Shaping a minibinder against aminoglycoside N(6')-acetyltransferase type 1

The covered surface consists of an alanine-rich helix, a neighbouring strand near the N-terminus, and the loops around them. It belongs to bacterial aminoglycoside N(6')-acetyltransferase type 1, an antibiotic-modifying enzyme, and a 72-residue minibinder lies across it. All structures and binding changes here come from computation, and none has been observed in an experiment.

The target sequence: MTTAPHPPAFEIRVARVGDAPEISRLLAELRHPTSAESIASRWAAWSAEGNSALAAACPDGTLLGVATLHRTIVLHRPRPVGRITVLVVDERYRGRGIGRALVAAAESALAAAGCGLLEITSNLRLVEAHAFYEHLGYARSSFRFVKELA

The starting binder: MEIYVEGDSDAFNAALDALLADAESVELEDFVARVEYAEEGGREYLDMDIRARGRIDGRPVRVYARIRIRLR

The predicted pose of the binder on its target:
């Protein structure tokens, strides 16, 4: 049986550039290794484009997880569209509800920012991720096609 | 203006949707949620105390919410 402990109390707050080392550590779990320095150097420009992030943080600053968010105005809808673009939970603490808390916080934050539709990109090769989002009330609505340029 | 919500995340989102229905501009200025593990009656929960601050059509708004998420 599992012996993994429940995490300590934590807060979900807007992430800040000082979180870059912990965000870098968590992104490595998604096979997207990005240095803390790279994250910090792009932070201001990234934020200015309608991006933000929520961090599940312990009192000592350790991050249990992070969700990155995007808000944009589109011509075919009356209210902005919000998107959860990355969701990662420290692998040592998966299955303890942290992902559910981050999604709930992200939905609340994006709704409070005026969004009328929330979208989540997901890795199509991860069946567990699809089940997770469907359990939270998200519907599969389309396929995403990708092409790398040059 | 202060808004208080208690329930689950659907209750919170419904309250915000109603509040924002006629808004022309909405800004989120701050968001924090304190999350604690709770056990009650043999069931496991996450309790979220949300504090959010923003503006609706330029007027300051504060939102306080308490959301319980059942884990098991």
């Amino acid at each position: 049986m599992t012996t993994a402990p429940h995490p300590p109390a934590f807060e979900i707050r807007v992430a800040r550039v000082g979180d870059a080392p912990e965000i870098s550590r968590l992104l490595a779990e998604l096979r997207h290794p990005t240095s803390a320095e790279s994250i910090a150097s792009r932070w201001a420009a990234w934020s200015a484009e309608g991006n933000s992030a929520l961090a599940a943080a312990c009192p000592d600053g350790t991050l249990l997880g992070v969700a990155t968010l995007h808000r944009t105005i589109v011509l075919h809808r009356p209210r902005p569209v919000g998107r959860i673009t990355v969701l990662v939970v420290d692998e040592r603490y998966r299955g303890r509800g942290i992902g559910r808390a981050l999604v709930a916080a992200a939905e609340s934050a994006l709704a409070a920012a005026g969004c009328g539709l929330l979208e989540i990109t997901s890795n199509l090769r991860l069946v567990e991720a699809h089940a997770f989002y469907e359990h939270l009330g998200y519907a599969r609505s389309s396929f995403r096609f990708v092409k790398e340029l040059a | 203006m202060e808004i208080y919500v208690e329930g689950d995340s659907d209750a919170f989102n419904a309250a915000l949707d109603a509040l924002l229905a006629d808004a022309e501009s909405v800004e989120l200025e701050d968001f924090v949620a304190r999350v604690e593990y709770a056990e009650e009656g043999g069931r496991e929960y996450l309790d979220m105390d949300i504090r959010a601050r923003g503006r609706i059509d330029g007027r300051p708004v504060r939102v306080y919410a308490r959301i319980r998420i059942r884990l098991r």

At the start, the binder's second strand pairs with the target's strand through backbone hydrogen bonds, while side chains from its sheet and first helix meet the target's helix. Each mutant carries one edit to the binder and is compared with the reference, the best design so far, which is initially the starting binder.

Put plainly, is Y37→W predicted to help or harm binding? Neither, really. On the binder's second strand, Y37 rests against the target's H6 and hydrogen-bonds to it. Tryptophan gives up that bond but touches both H6 and P7. A broader ring against this loop may make up for the missing hydroxyl. The reference keeps Y37.

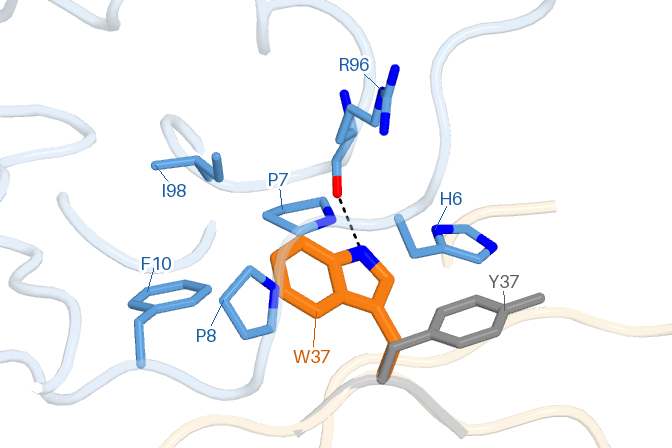
Y37→W beside the target's H6, P7 and F10, with the old side chain in gray, the new one in orange and target residues in blue. Here and below, any dashes link polar atoms that lie close in one sampled model; the discussion ignores those that don't recur across predictions.

Is the predicted effect of I69→E on affinity positive, negative or null? Negative. I69, on the fourth strand, only grazes the target's R100, A101 and A104. Glutamate forms a salt bridge with R100, and the binder's Y37 and R72 gain contacts, but its L46 leaves the target's G97. The bridge may not repay the cost of putting a charge in a largely nonpolar spot. I69 stays.

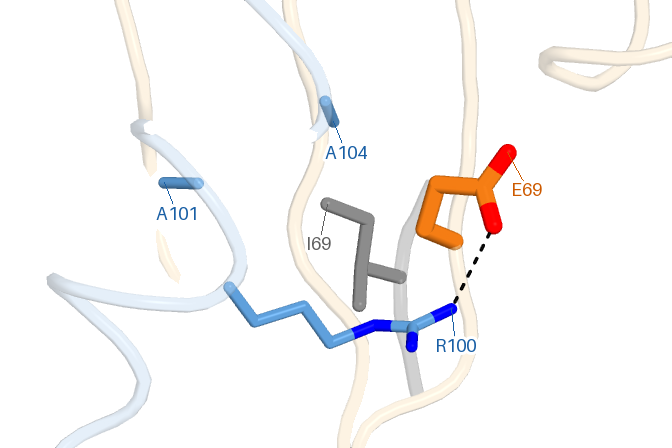
I69→E near the target's R100, A101 and A104.

Is the modelled complex favoured or disfavoured by L28→F? Disfavoured. L28, on the second strand, sits against A109 and A113 of the target's helix. Phenylalanine keeps both and reaches A112 too, so lost contact does not explain the decline. Perhaps leucine's shape suits these alanines better than a rigid ring does. L28 stays.

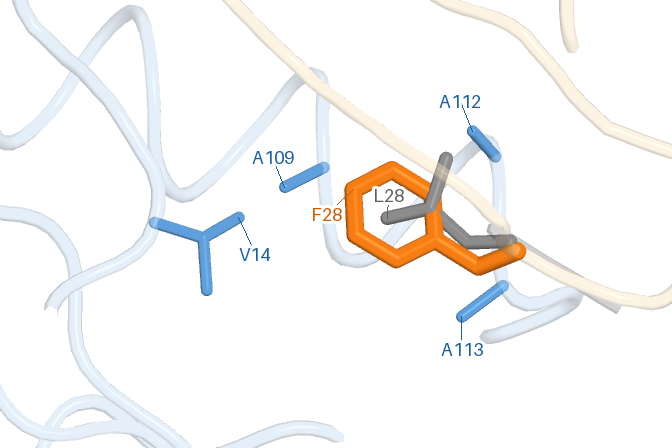
L28→F with the target's A109, A112 and A113.

If we introduce V35→F, should we expect the binder to improve? No, expect a steep decline. V35 belongs to the strand pairing: its backbone hydrogen-bonds to the target's F10, and its side chain nestles against F10 and I12. The mutant cannot be placed reliably on the target. The ring is probably too bulky to let the strands meet, and V35 stays.

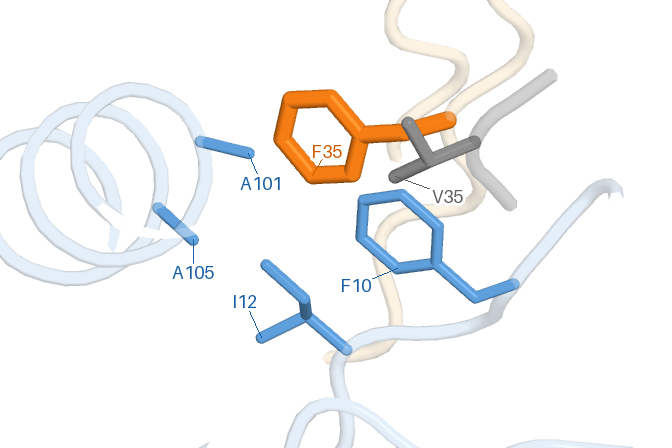
V35→F among the target's F10, I12, A101 and A105.

Does F31→M help or harm predicted binding? It harms it. From the second strand, F31 covers the target's A105, S108 and A109, and methionine misses S108. The binder's V26 and Y37 gain contacts, but its L16 loses the target's A112 and its D17 loses a salt bridge to the target's R79. A flexible chain seems a poor substitute for the flat ring, so F31 stays.

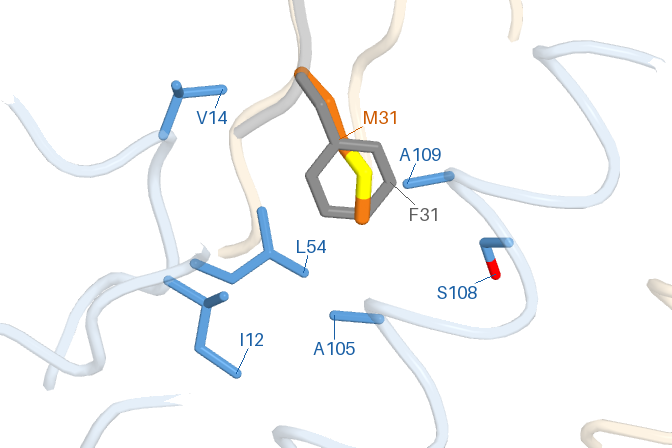
F31→M facing the target's A105, S108 and A109.

Is the computed effect of D17→A on affinity positive, negative or null? Null. Alanine removes the salt bridge between the binder's first helix and the target's R79, and makes no lasting contact of its own. The bridge apparently contributes little, as is common for charge pairs exposed to water. The reference keeps D17.

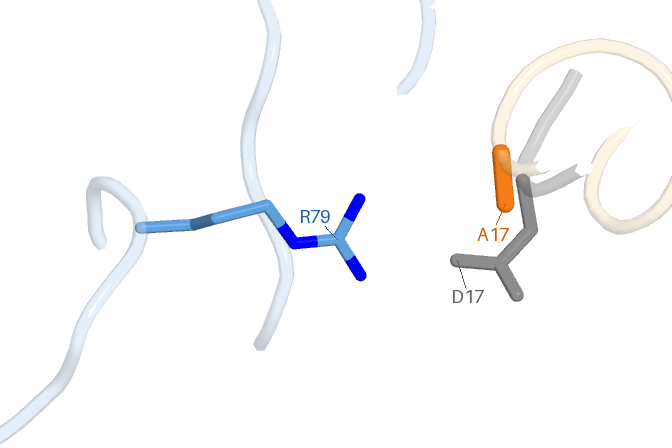
D17→A opposite the target's R79.

Is complex formation predicted to be favoured or disfavoured by F31→I? Disfavoured. Isoleucine holds the target's S108 and A109 but loses A105, and the binder's L16 again parts from the target's A112. Methionine and isoleucine each cover only part of the patch, which suggests that the breadth of phenylalanine matters. F31 stays.

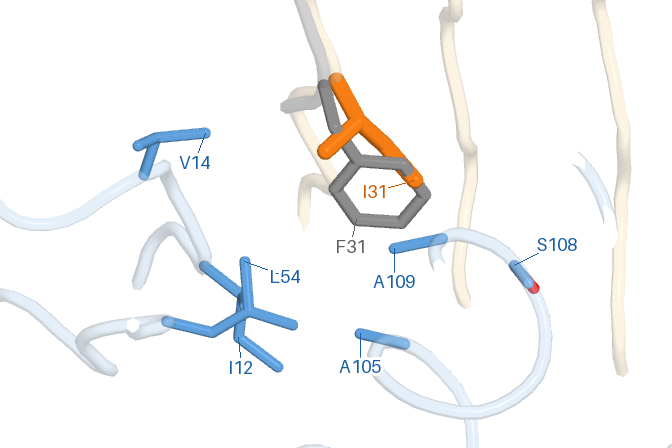
F31→I with the target's A105, S108 and A109.

Should we expect L71→I to improve the binder? No, expect a decline. Either side chain, at this position on the fourth strand, merely brushes the target's R96, G97 and R100. The contacts offer no explanation for the difference, and the reference keeps L71.

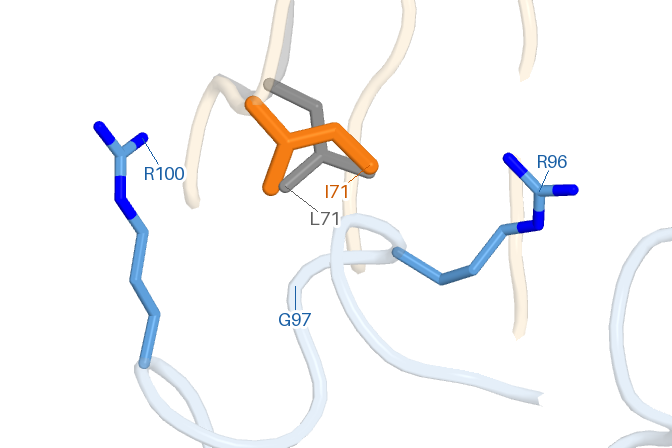
L71→I near the target's R96, G97 and R100.

Is V26→W predicted to help binding or harm it? Neither to any real degree. V26, on the second strand, meets the target's A113 and G114 where the helix ends. Tryptophan keeps G114 and exchanges A113 for the loop residues R79 and P80. This edge seems to have room for bulk without rewarding it. V26 stays.

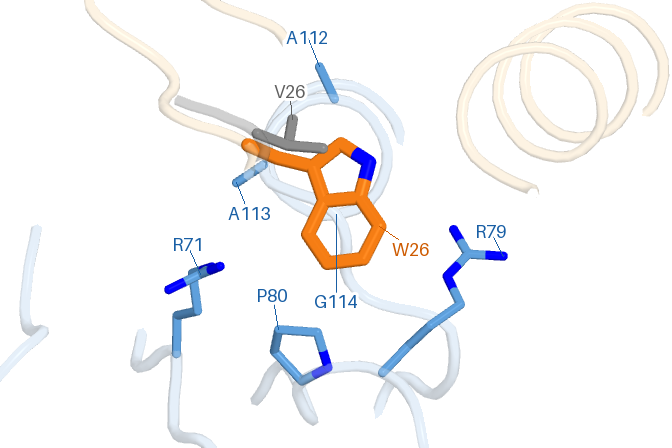
V26→W among the target's R79, P80, A113 and G114.

Does L20→V have a positive, negative or null effect on predicted affinity? Null. L20, in the first helix, lies just within reach of the target's A111, A112 and G114. Valine is similarly loose and also skims R79. New hydrogen bonds, from the binder's N13 to the target's S108 and between the backbones of the binder's F31 and the target's V14, bring no net benefit. L20 stays.

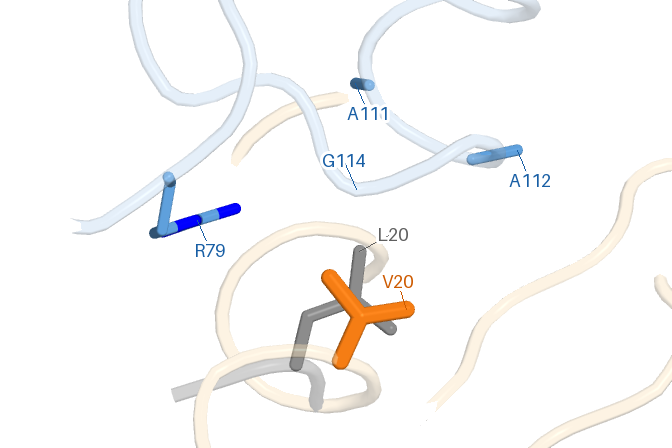
L20→V near the target's R79, A111, A112 and G114.

Does I50→A favour or disfavour the modelled complex? It disfavours it. I50, on the third strand, has only a faint contact with the target's S108, which alanine loses. More tellingly, the binder's L28 loses the target's A113, and its F31 loses S108 and A109. I50 probably supports the side chains that do the binding, and it stays.

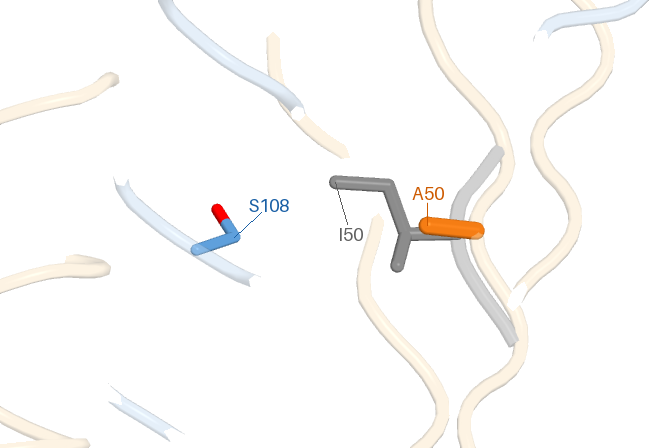
I50→A beside the target's S108.

If we introduce F12→N, should we expect an improvement? No, expect no meaningful change. F12, in the first helix, leans on the target's S108, whereas asparagine has no persistent contact. Meanwhile the binder's L20 settles against the target's R79 and G114, and its F31 reaches the target's L54. The ring appears dispensable, or these contacts offset its loss. The reference keeps F12.

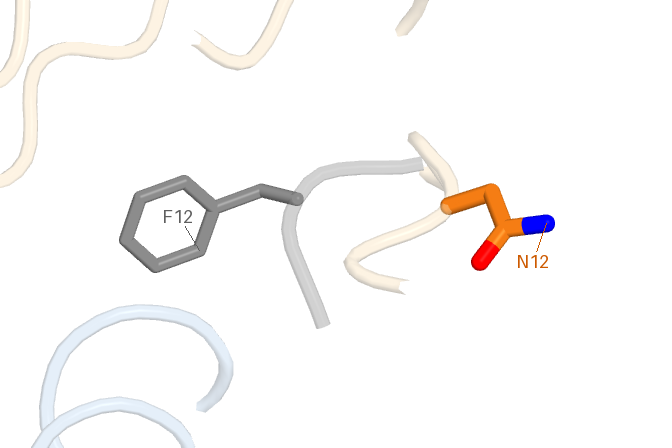
F12→N with the old binder laid onto the new pose, and no target residue close enough to be drawn.

In plain terms, does L28→I help or harm computed binding? It harms it. Isoleucine touches the target's A109 and A113, as leucine does, and adds A112. The binder's L16 and L20 gain contacts, but L16 loses the target's A111, V26 loses G114, and D17 loses its bridge to R79. Branching close to the backbone may shift how the binder sits on the helix. L28 stays.

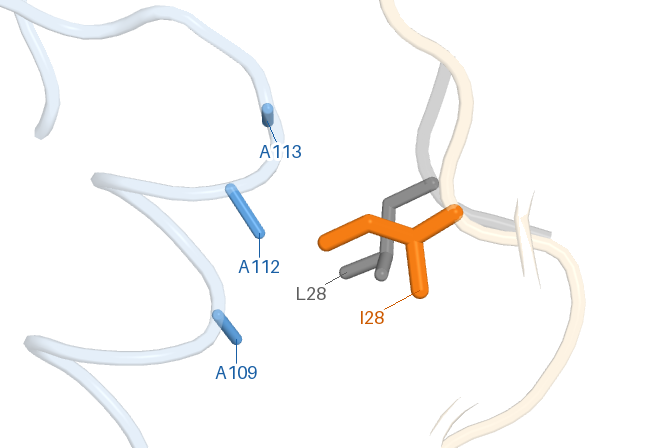
L28→I against the target's A109, A112 and A113.

Is the expected effect of L20→I on affinity positive, negative or null? Null. Isoleucine makes firmer contact than leucine, lying against the target's R79 and G114, and the binder's Y37 picks up the target's F10. Since valine is also neutral, this peripheral position seems indifferent among these aliphatic side chains. L20 stays.

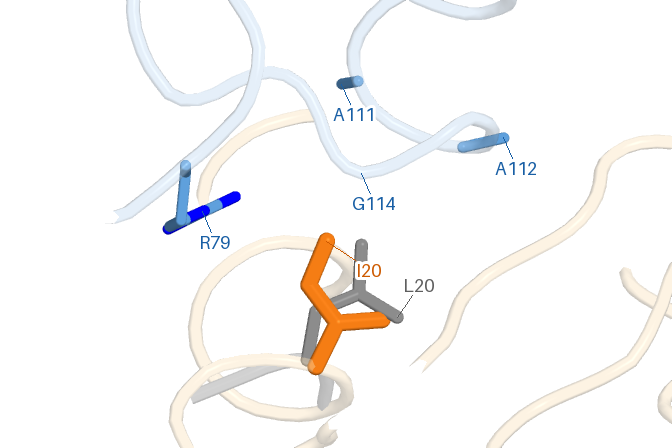
L20→I with the target's R79, A111, A112 and G114.

Is the predicted complex favoured or disfavoured by S9→Q? Favoured. S9, in the first helix, scarcely reaches the target's A104. The longer glutamine hydrogen-bonds to the target's S108, a polar foothold among the alanines, and that bond is the likely source of the gain. This mutant becomes the reference.

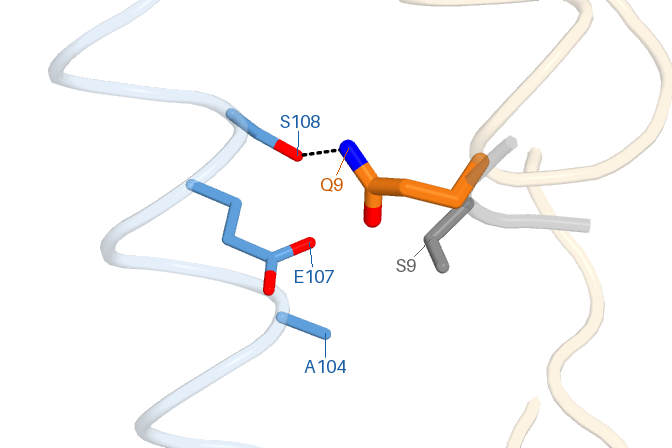
S9→Q near the target's A104, E107 and S108.

If we introduce L28→I now that Q9 is present, should we expect the binder to improve? No, expect a large decline. Isoleucine touches the target's A112 and A113 but loses A109. The binder's V26 comes away from both A113 and G114, although its L20 gains A112. Every replacement for L28 reaches A112 and fares worse, suggesting that a precise fit matters more than reach. L28 stays.

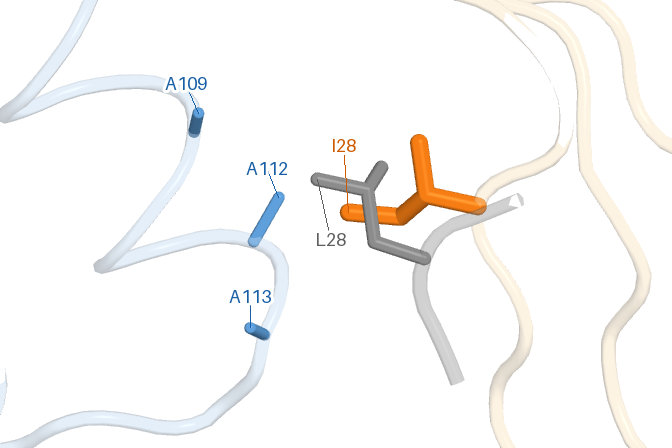
L28→I in the Q9 binder, with the target's A109, A112 and A113.

Is F12→L predicted to help or harm binding? It helps, by a wide margin. Leucine makes less contact with the target's S108 than phenylalanine does, but the binder's Q9 now lies against the target's E107, and its N13 hydrogen-bonds to E107. Leucine may let the helices settle together while retaining nonpolar bulk that asparagine lacks, though asparagine was tested without Q9. This mutant, carrying Q9 and L12, becomes the reference.

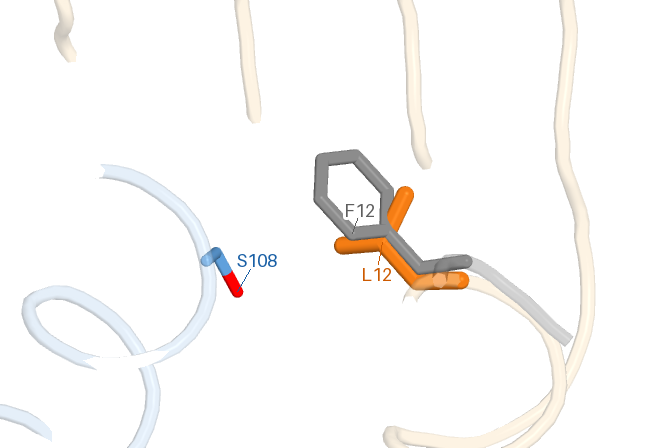
F12→L beside the target's S108.

Is the modelled effect of A33→K on affinity positive, negative or null? Strongly negative. A33 pairs through its backbone with the target's I12, and with lysine no dependable bound arrangement emerges. A long, charged side chain probably cannot fit where the target's strand and helix adjoin. A33 stays.

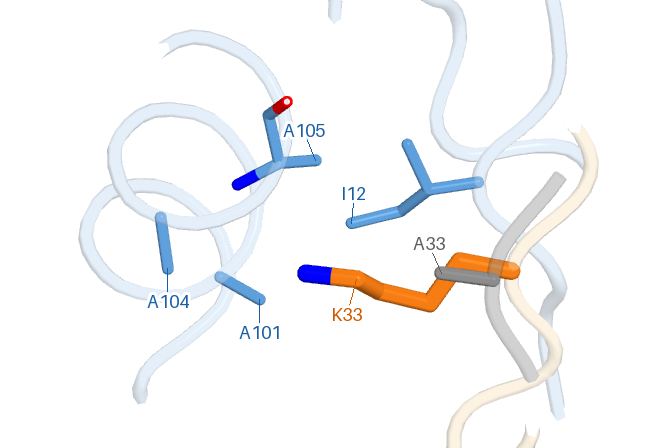
A33→K among the target's I12, A101, A104 and A105.

The best design overall carries S9→Q and F12→L. It is predicted to bind far better than the starting binder, with a confidently modelled interface.

Its sequence: MEIYVEGDQDALNAALDALLADAESVELEDFVARVEYAEEGGREYLDMDIRARGRIDGRPVRVYARIRIRLR

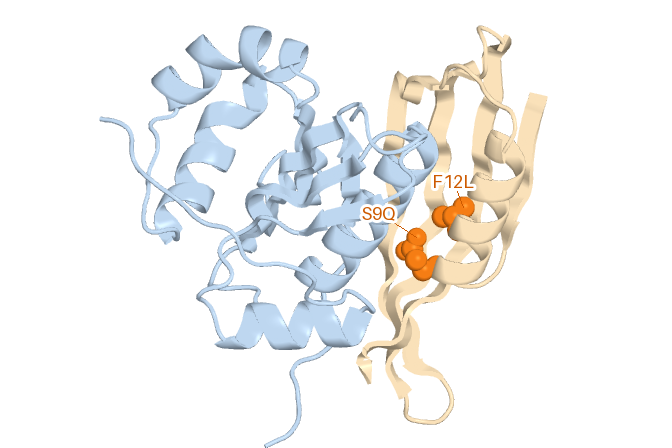
The whole final complex, with the target in pale blue, the binder in pale orange and the changed side chains, Q9 and L12, as orange spheres.

For this target, the predictions favour an undisturbed strand pairing, with the binder's small A33 and V35 alongside the target's I12 and F10. Lysine at the former and phenylalanine at the latter are edits to avoid. Over the target's alanine-rich helix, they favour the broad ring of F31 and leucine specifically at 28, apparently supported by I50. On the binder's fourth strand, they prefer the nonpolar I69 to a charged partner for the target's R100, and leucine to isoleucine at 71.

The predicted gains lie in the binder's first helix: glutamine at 9 to hydrogen-bond with the target's S108, and leucine in place of the ring at 12, accompanied by a bond from the binder's N13 to the target's E107. Binder positions 17, 20, 26 and 37 tolerate the changes tried without benefiting from them. Throughout, the predictions favour side chains whose shape fits the surface, and an added contact or salt bridge alone is no assurance of a better design.